Target, a DUF433 domain-containing protein from Jiangella: MCVCHPWHTEGVNGFDRITIEPGKMGGQPCIRGHRLTVEHLLRLIGAGWSLEQVQEEFPFIEAADLQQAIAYASFSVREFHLPVKQSA

Starting antibody Fv (each chain numbered sequentially; H: marks heavy, L: light, and target residues have no prefix): VH: EVQLVESGGGLVQPGGSLRLSCAASGYTFSRRSINWVRQAPGKGLEWVGWISTRRGRPTYAADFKRRFTFSLDTSKSTAYLQMNSLRAEDTAVYYCAKLLQYDEESHTLLSVWGQGTLVTVSS VL: DIQLTQSPSSLSASVGDRVTITCSASQDFSYLVNWYQQKPGKAPKVLIYFADELPSGVPSRFSGSGSGTDFTLTISSLQPEDFATYYCQQLAPEPYTFGQGTKVEIK

The two are predicted to dock like this:
């Protein structure tokens, strides 16, 4: 039986694949404790990488990780709106 | 420990052909990309292209598409660069590299470069 | 294709100096930038991933910053072993272009 330490992910509600650890990646949200942030994963996708290309370089990434990263970012947009150029 | 070793460089006449090898060890070959980068004497680094070892799908920088072909032999954990119609300006050290590699032991990223193999194209 | 322009192309500096090298992209859509150090006759060695991430084993005097189109490599206190050529590289989109290099020489 493996001993599992609970992660304190308060504020990352319903996102069991996203971790926030003080001192890791500047406290940014990461994928399942790996040193790859949600931001970096989404930058790869936004630059045109397929999930398959991501998995080639980051073998630990699963489709569910990407799905949660997108959902996390979507939820954050609901909570916080960055200034953008207003249309008339 | 992941290692890449290039071989197959040498002297070749203009118009000739040469095949370079990139032997990989210390990781599962089928799950890694292999990039080819060259450096002409006294010049900077130039990306030639890459091949997905997972799917065998190559991508070439535009200047190399017609004359260079990437291939794999997964049974030998080896990638190949076939160079045809060689020109004097192809004279360079050729590297194979993993530009981003997740290191499972350290859970961090690193890049792995071979030592390079010199190709000289002259009459 | 993204063109990367490094500035300066070369510089002379003394041990202990703070050195700053810039890398500017022709378009503002490059999000993946690595920095490399290369000594004569050797393969490049990565110093920085993702513009600002320092790999294990790289001295803390090296740091990276930037976003969008402008990226910076800084050596806070130059050491004798830091005299080399430095390259930036973008890794998305293809082709994965390099800057032309910056040679750091002893003054």
């Amino acid at each position: 039986m493996c001993v599992c330490h609970p992660w304190h992910t308060e504020g990352v509600n319903g996102f069991d694949r996203i971790t926030i650890e003080p001192g890791k990646m500047g406290g940014q949200p990461c994928i399942r404790g790996h040193r790859l942030t949600v931001e970096h994963l989404l930058r790869l996708i936004g630059a045109g990488w397929s999930l398959e290309q991501v998995q080639e370089e980051f073998p630990f990434i699963e489709a569910a990780d990407l799905q949660q990263a997108i959902a996390y970012a979507s939820f954050s947009v609901r909570e916080f709106h960055l200034p953008v150029k207003q249309s008339a | 420990e992941v290692q890449l070793v290039e071989s197959g460089g040498g002297l070749v006449q203009p118009g000739g052909s040469l095949r370079l090898s990139c032997a990989a060890s210390g990781y599962t070959f089928s799950r890694r990309s292999i990039n080819w980068v060259r450096q002409a004497p006294g010049k900077g680094l130039e990306w030639v292209g890459w091949i997905s070892t997972r799917r065998g799908r190559p991508t070439y920088a535009a200047d190399f598409k017609r004359r260079f072909t990437f291939s794999l032999d997964t049974s030998k954990s080896t990638a190949y660069l076939q160079m045809n119609s060689l020109r004097a300006e192809d004279t360079a050290v050729y590297y194979c590299a993993k530009l981003l590699q997740y290191d499972e032991e350290s859970h961090t990223l690193l890049s792995v470069w071979g030592q390079g193999t010199l190709v000289t194209v002259s009459s | 294709d993204i063109q990367l322009t490094q500035s300066p192309s070369s510089l002379s500096a003394s041990v202990g100096d703070r050195v700053t090298i810039t890398c500017s992209a022709s378009q503002d859509f490059s999000y993946l930038v690595n920095w490399y150090q290369q000594k004569p006759g050797k393969a490049p060695k990565v110093l920085i991933y993702f513009a600002d991430e320092l790999p294990s084993g790289v001295p803390s005097r090296f740091s990276g910053s930037g976003s969008g189109t402008d990226f910076t490599l800084t050596i806070s206190s130059l050491q004798p072993e830091d005299f080399a050529t430095y390259y930036c590289q973008q890794l998305a989109p293809e082709p994965y272009t390099f800057g032309q290099g910056t040679k750091v020489e002893i003054k």

Nothing here was measured: all structures and effects on binding are a model's predictions.

## Mutant 1

What does H:R32H + H:H107N + L:P93S do to the starting design, our first baseline?

Result: Predicted affinity decreases. In the baseline, H:Arg32 in CDR-H1 grazes Glu56, H:His107 in CDR-H3 grazes His34 and Arg35, and L:Pro93 in CDR-L3 has no lasting contact. Losing a positive charge near a glutamate may hurt, but the mutant cannot be placed reliably, so its contacts are unknown.

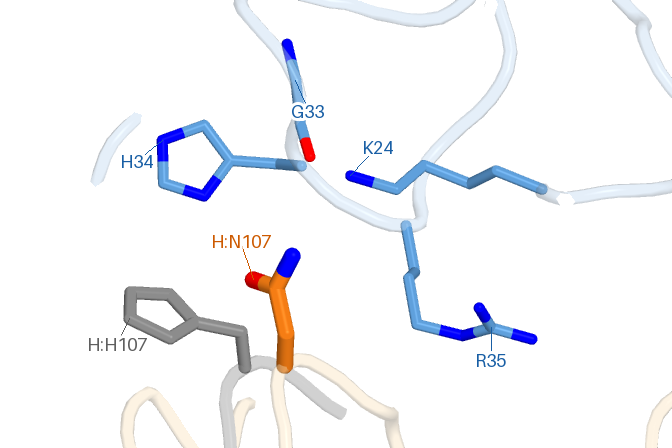
H:H107N overlaid on the baseline pose, with the old side chain gray, the new one orange, and target residues Lys24, Gly33, His34 and Arg35 blue. Only one of the repeated predictions is pictured each time, with dashes for its possible hydrogen bonds; the text goes by what most predictions agree on, which may be fewer bonds.

## Mutant 2

How does H:P58T + H:H107N + L:A92N fare?

Result: It is inferior by the score, and the baseline stays. H:Pro58 in CDR-H2 has no consistent target partner, while L:Ala92 rests against Ala47. Asparagine brings a larger, polar group to that small nonpolar contact, but with no dependable structure the cause remains open.

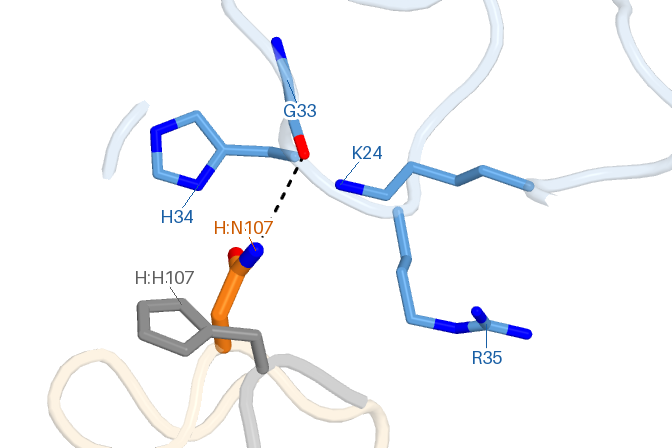
H:H107N beside the target's Lys24, Gly33, His34 and Arg35.

## Mutant 3

What happens with just H:H107N + L:P93S?

Result: The pair is predicted to be damaging and is dropped. H:Arg32 is intact here, so its loss is not needed to explain mutant 1. Neither original residue makes much contact and the new pose is uncertain, leaving the decline unexplained.

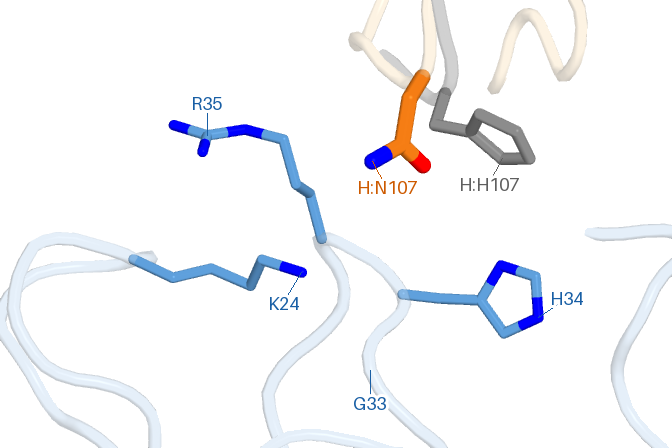
H:H107N with target residues Gly33, His34 and Arg35.

## Mutant 4

What comes of changing two CDR-L3 neighbors, L:A92N + L:P93S?

Result: Predicted affinity decreases, so the starting design remains the baseline. The pair replaces the alanine touching Ala47 and removes a proline's backbone restraint. The loop may change shape, though no trustworthy pose is available to show it.

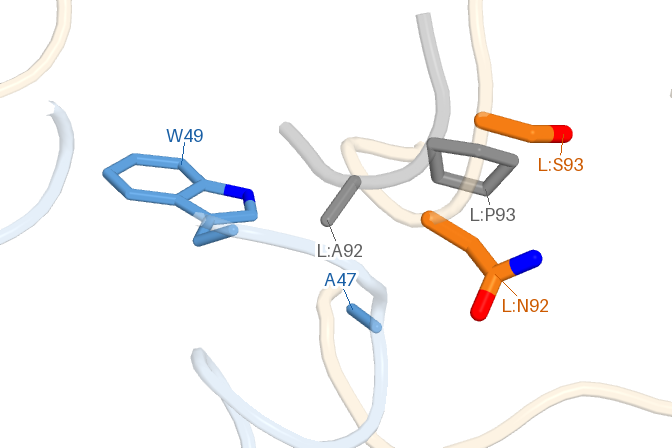
L:A92N + L:P93S near the target's Ala47 and Trp49.

## Mutant 5

How does H:R31K + L:L32V + L:P93S compare?

Result: It is superior by the score and becomes the baseline. In CDR-L1, L:Leu32 lies against Leu44 and Trp49; the shorter valine keeps only Leu44. H:Lys31 brushes Glu56 as the arginine did, and L:Ser93, like the proline, has no regular partner. These contacts do not explain the gain, but serine at L:93 is evidently acceptable in this combination.

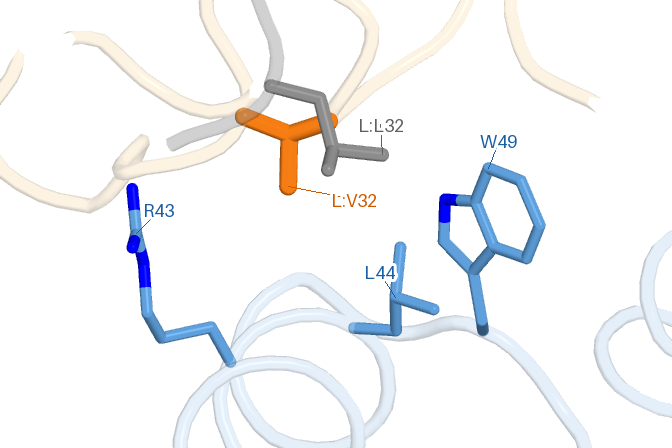
L:L32V with the target's Arg43, Leu44 and Trp49.

## Mutant 6

What is the effect of H:S33T + H:H107N?

Result: The combination is predicted to be damaging and is set aside. H:Ser33 hydrogen-bonds to Glu57 in the baseline. Threonine retains a hydroxyl, but its extra methyl might disturb that bond. This is conjecture, since two residues change and the mutant's placement is unresolved.

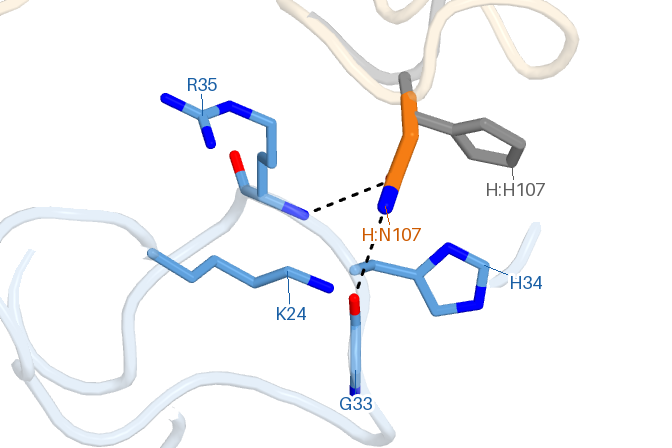
H:H107N shown against target residues Lys24, His34 and Arg35.

## Mutant 7

Where does H:R32H + H:I34M, both in CDR-H1, lead?

Result: Predicted affinity decreases, and the baseline holds. H:Arg32 now leans on Pro59, whereas H:Ile34 has no stable contact with the target. The shorter, mostly neutral histidine may not reach as far, or methionine may alter the loop's support. No reliable pose distinguishes these possibilities.

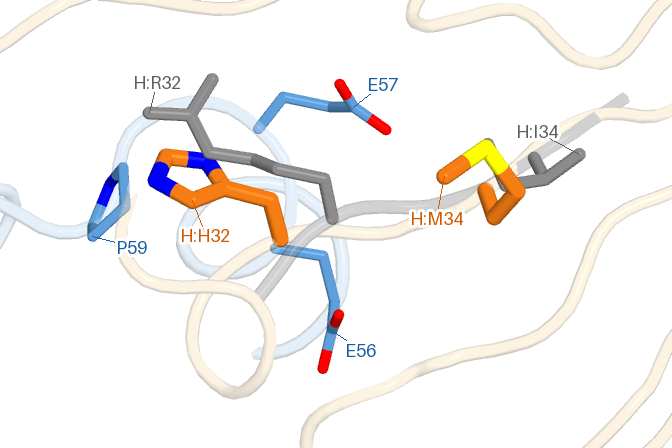
H:R32H + H:I34M near the target's Glu56, Glu57 and Pro59.

## Mutant 8

How does the design respond to H:H107V + L:V32E?

Result: It is far inferior by the score, and neither mutation is kept. H:His107 only skims His34 and Arg35, but L:Val32 sits against hydrophobic Leu44. Burying a carboxylate there would plausibly be costly. The mutant has no convincing pose, however, and the heavy-chain valine may contribute.

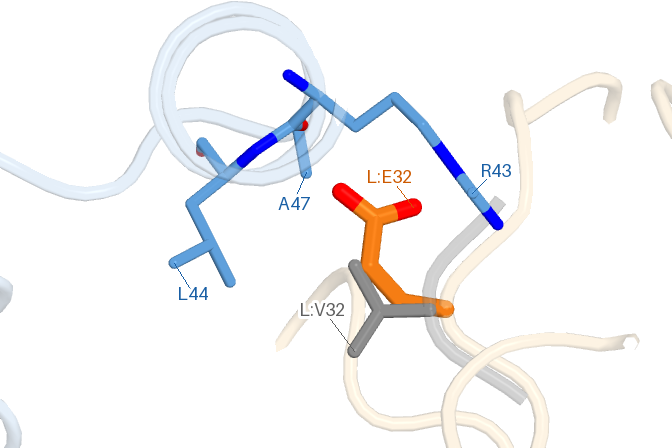
L:V32E overlaid on the baseline pose, with the target's Arg43, Leu44 and Ala47.

## Mutant 9

What follows from H:S52L + L:F29W + L:Y31F?

Result: Predicted affinity decreases, leaving the baseline unchanged. H:Ser52 in CDR-H2 hydrogen-bonds to Glu56, which a leucine side chain cannot do. L:Tyr31 lies against Arg43 and bonds to it through the backbone, roles phenylalanine could in principle keep. L:Phe29 has no persistent contact. The missing serine hydroxyl is a reasonable suspect, though the new geometry is uncertain.

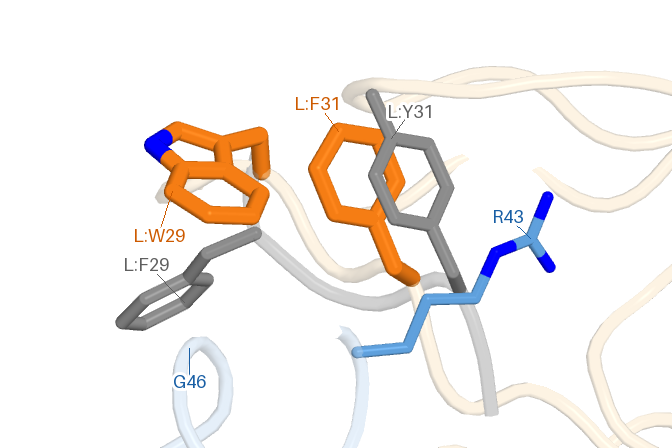
L:Y31F + L:F29W beside the target's Arg43 and Gly46.

## Mutant 10

What does H:S33P + L:F50S do?

Result: It is predicted to be severely damaging and is discarded. Proline lacks the hydroxyl that H:Ser33 offers Glu57. Serine removes the ring of L:Phe50 in CDR-L2, which lies against His40, Arg43 and Leu44. Either loss could matter, and no credible pose emerges.

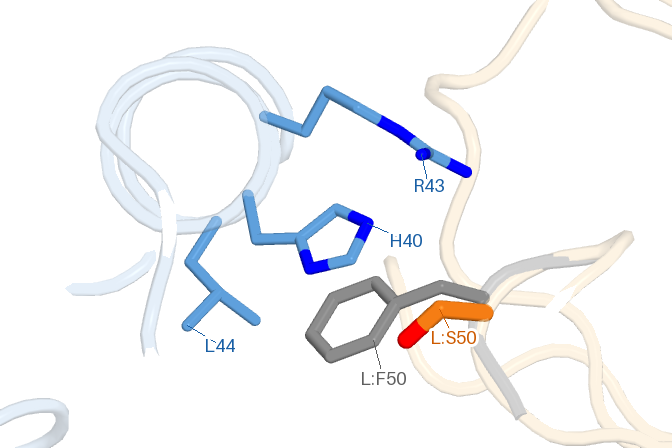
L:F50S overlaid on the baseline pose, with the target's His40, Arg43 and Leu44.

## Mutant 11

How does H:W50K + H:Q101F perform?

Result: Predicted affinity increases, giving a new baseline. H:Trp50 grazes Glu56, and the lysine replacing it grazes Gln53. Position H:101 stays in marginal contact with Glu57. Elsewhere, L:Phe50 gains packing against Phe58, while H:Thr53 loses its backbone hydrogen bond to Glu56. Lysine may suit this acidic helix, although no salt bridge appears and neither mutation is tested alone.

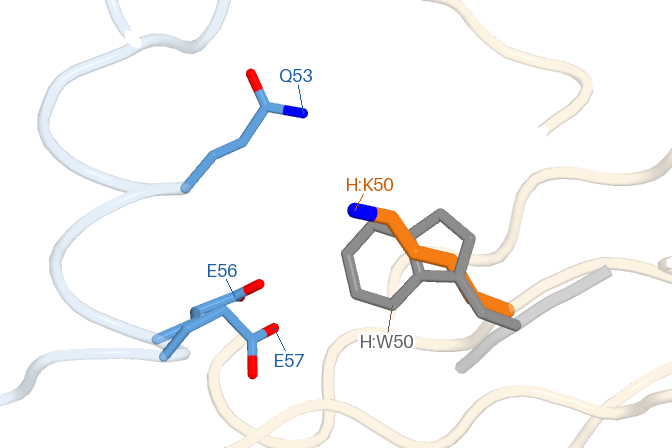
H:W50K with the target's Gln53, Glu56 and Glu57.

## Mutant 12

What about L:A92N + L:Y96R in CDR-L3?

Result: The pair is predicted to be tolerated, about level with the baseline, and is not adopted. L:Asn92 settles against Ala47 and L:Arg96 against Trp49, where the earlier residues make only glancing contact. L:Ser30 also gains a hydrogen bond to the Gly46 backbone. Added contacts do not necessarily raise predicted affinity.

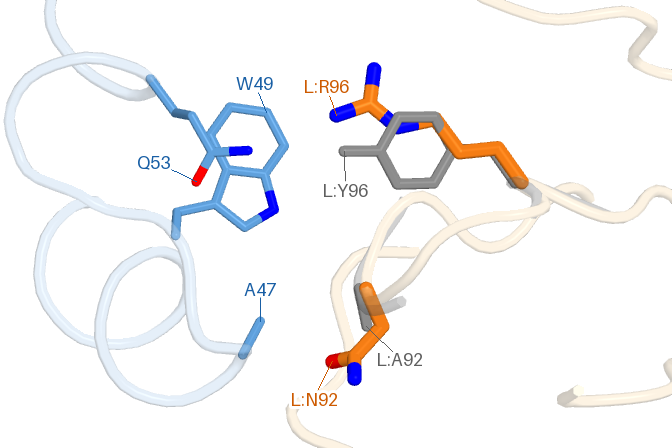
L:A92N + L:Y96R near the target's Ala47, Trp49 and Gln53.

## Mutant 13

What changes with H:R55S + H:H107N?

Result: Predicted affinity is about the same, and the baseline stays. Serine gives up the salt bridge from H:Arg55 to Glu52. H:Asn107 trades the histidine's packing against His34 for contact with Arg35 and a hydrogen bond to its backbone. L:Glu53 gains contact with His40, while H:Glu104 loses Pro59. The gains and losses may cancel.

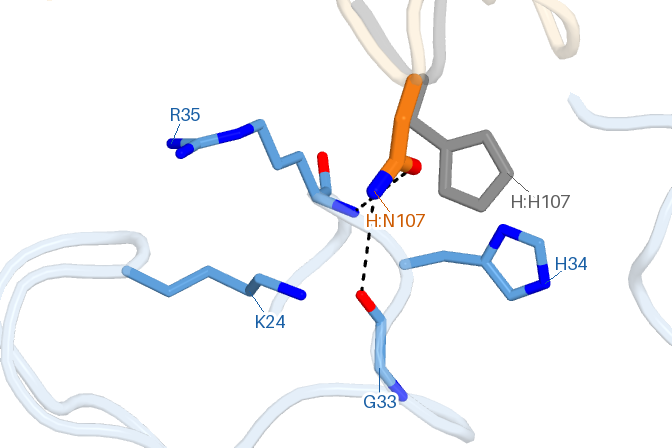
H:H107N alongside the target's Lys24, Gly33, His34 and Arg35.

## Mutant 14

How does H:F101V + L:E53F turn out?

Result: It is inferior by the score and is not kept. H:Val101 loses the faint contact with Glu57, while L:Phe53 retains Met25 and adds His40. H:His107 gains contacts with Arg35, but H:Tyr102 loses its hydrogen bonds to the backbones of Arg35 and Glu57, and H:Glu104 leaves Pro59. A disturbed CDR-H3 may outweigh the new aromatic packing.

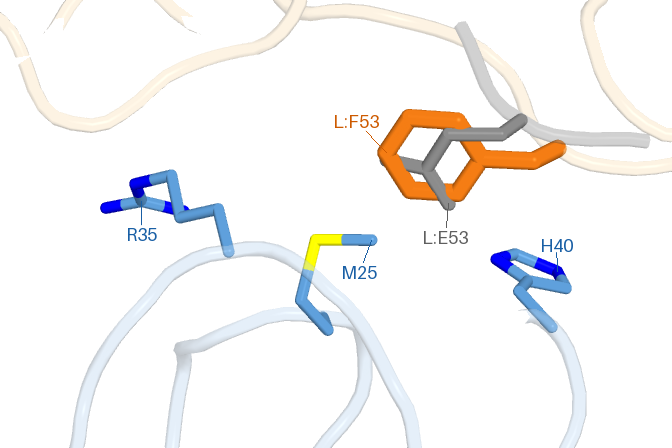
L:E53F with the target's Met25, Arg35 and His40.

## Mutant 15

What is the outcome of L:P55A + L:Y96R?

Result: The pair is predicted to be advantageous and joins the baseline. Where L:Tyr96 only brushes Trp49 and Gln53, arginine lies against Trp49, possibly favored by the attraction of a cation to an aromatic ring. L:Ala92 gains a backbone hydrogen bond to Trp49. Position L:55 has no steady partner before or after. Arginine makes the same contact without net benefit in mutant 12, so the accompanying mutation appears to matter.

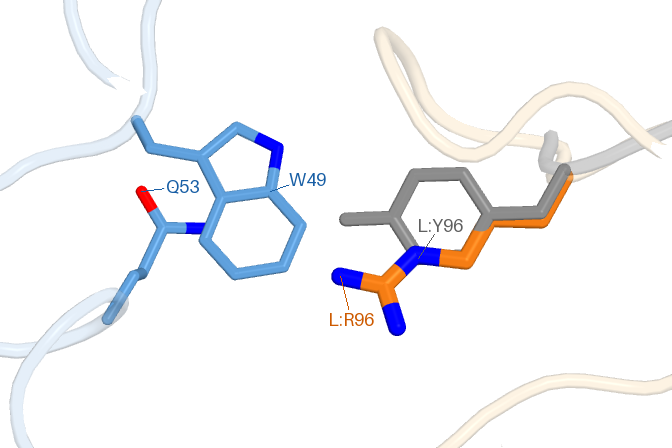
L:Y96R beside the target's Trp49 and Gln53.

## Mutant 16

Where does H:T53A + H:H107N + L:P95N stand?

Result: It is superior by the score, and all three mutations carry forward. Neither H:53 nor L:95 holds a target contact before or after, and H:Asn107 exchanges packing against His34 for light touches on Gly33, His34 and Arg35.

Elsewhere, H:Lys98 gains a salt bridge with Glu57, H:Arg54 meets Glu56, and H:Leu100 meets Trp49. H:Tyr102 loses packing with His34, as does L:Ser30 with Gly46 and Ala47. The benefit may therefore come from a resettled interface. Having appeared in inferior, level and superior mutants, H:H107N cannot be judged alone.

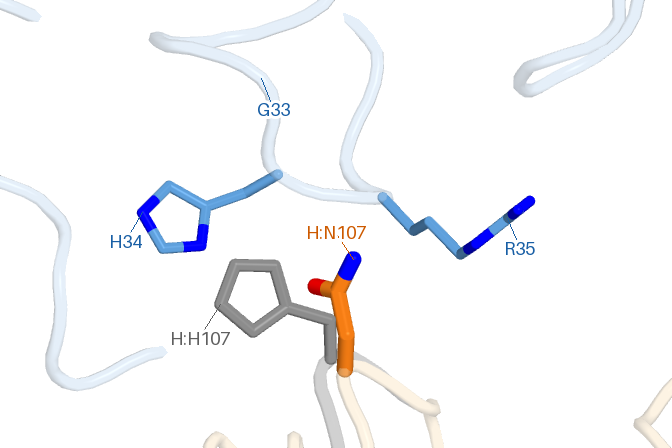
H:H107N near the target's Gly33, His34 and Arg35.

## Mutant 17

What does H:R32Y + H:K98R bring?

Result: Predicted affinity decreases, and the baseline stands. H:Tyr32 rests against Glu57 and Pro59 but lacks the arginine's hydrogen bond to the Glu57 backbone. H:Arg98 keeps the positive charge yet loses the Glu57 salt bridge, and the bridge from H:Arg55 to Glu52 also disappears. New contacts from H:Arg54 to Gln55 and H:Tyr102 to His34 apparently do not compensate.

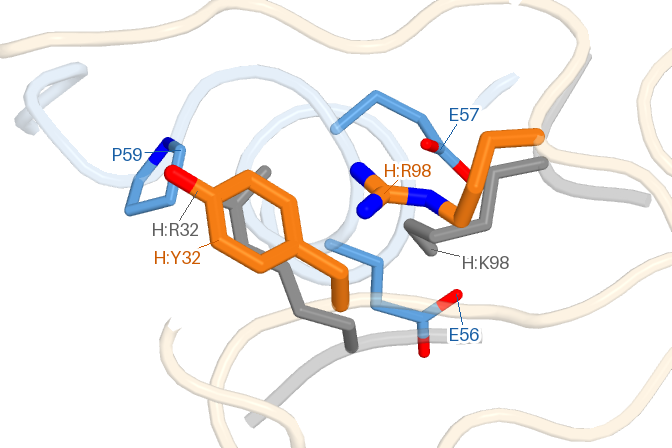
H:R32Y + H:K98R with the target's Glu56, Glu57 and Pro59.

## What the predictions favor

The best design is mutant 16, far superior to the start by the score and with a confidently predicted interface. It carries H:R31K + H:W50K + H:T53A + H:Q101F + H:H107N and L:L32V + L:P55A + L:P93S + L:P95N + L:Y96R.

Final sequence: VH: EVQLVESGGGLVQPGGSLRLSCAASGYTFSKRSINWVRQAPGKGLEWVGKISARRGRPTYAADFKRRFTFSLDTSKSTAYLQMNSLRAEDTAVYYCAKLLFYDEESNTLLSVWGQGTLVTVSS VL: DIQLTQSPSSLSASVGDRVTITCSASQDFSYVVNWYQQKPGKAPKVLIYFADELASGVPSRFSGSGSGTDFTLTISSLQPEDFATYYCQQLASENRTFGQGTKVEIK

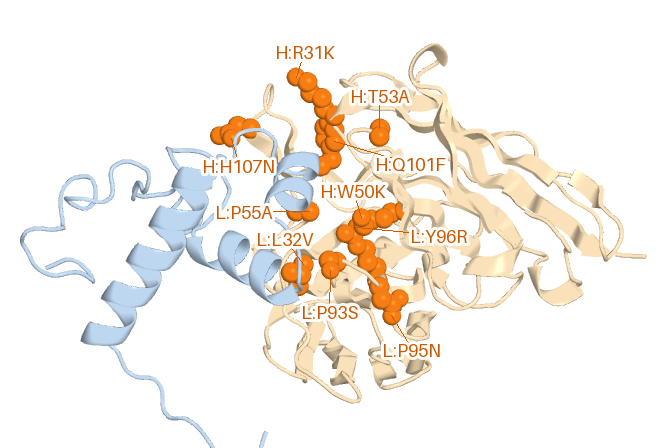
The whole final complex, with the target pale blue, the binder pale orange, and side chains that differ from the start as orange spheres.

Every mutant combines mutations, so preferences at single positions are inferences. Along the target's acidic helix, the predictions favor small hydroxyls and positive charges: H:Ser33 and H:Lys98 for Glu57, H:Ser52 and H:Arg54 for Glu56, and H:Arg32 for the Glu57 backbone. H:Arg55 pairs with Glu52 but is replaceable in one combination.

Nearby, they favor aromatic and nonpolar side chains. H:Tyr102 spans Arg35, Phe58 and Phe60, with H:Leu109 also against Phe58. L:Phe50 covers His40, Leu44 and Phe58, while L:Tyr31 and the compact L:Val32 meet Arg43. Around Trp49 sit H:Leu100, L:Arg96, L:Ser93 and the backbone of L:Leu91.

The predictions argue most strongly against combinations that put a negative charge at L:32, or that remove the L:Phe50 ring along with the H:Ser33 hydroxyl. They also discourage replacing H:Arg32, or trading hydrogen bonds and salt bridges to Glu56 and Glu57 for extra bulk.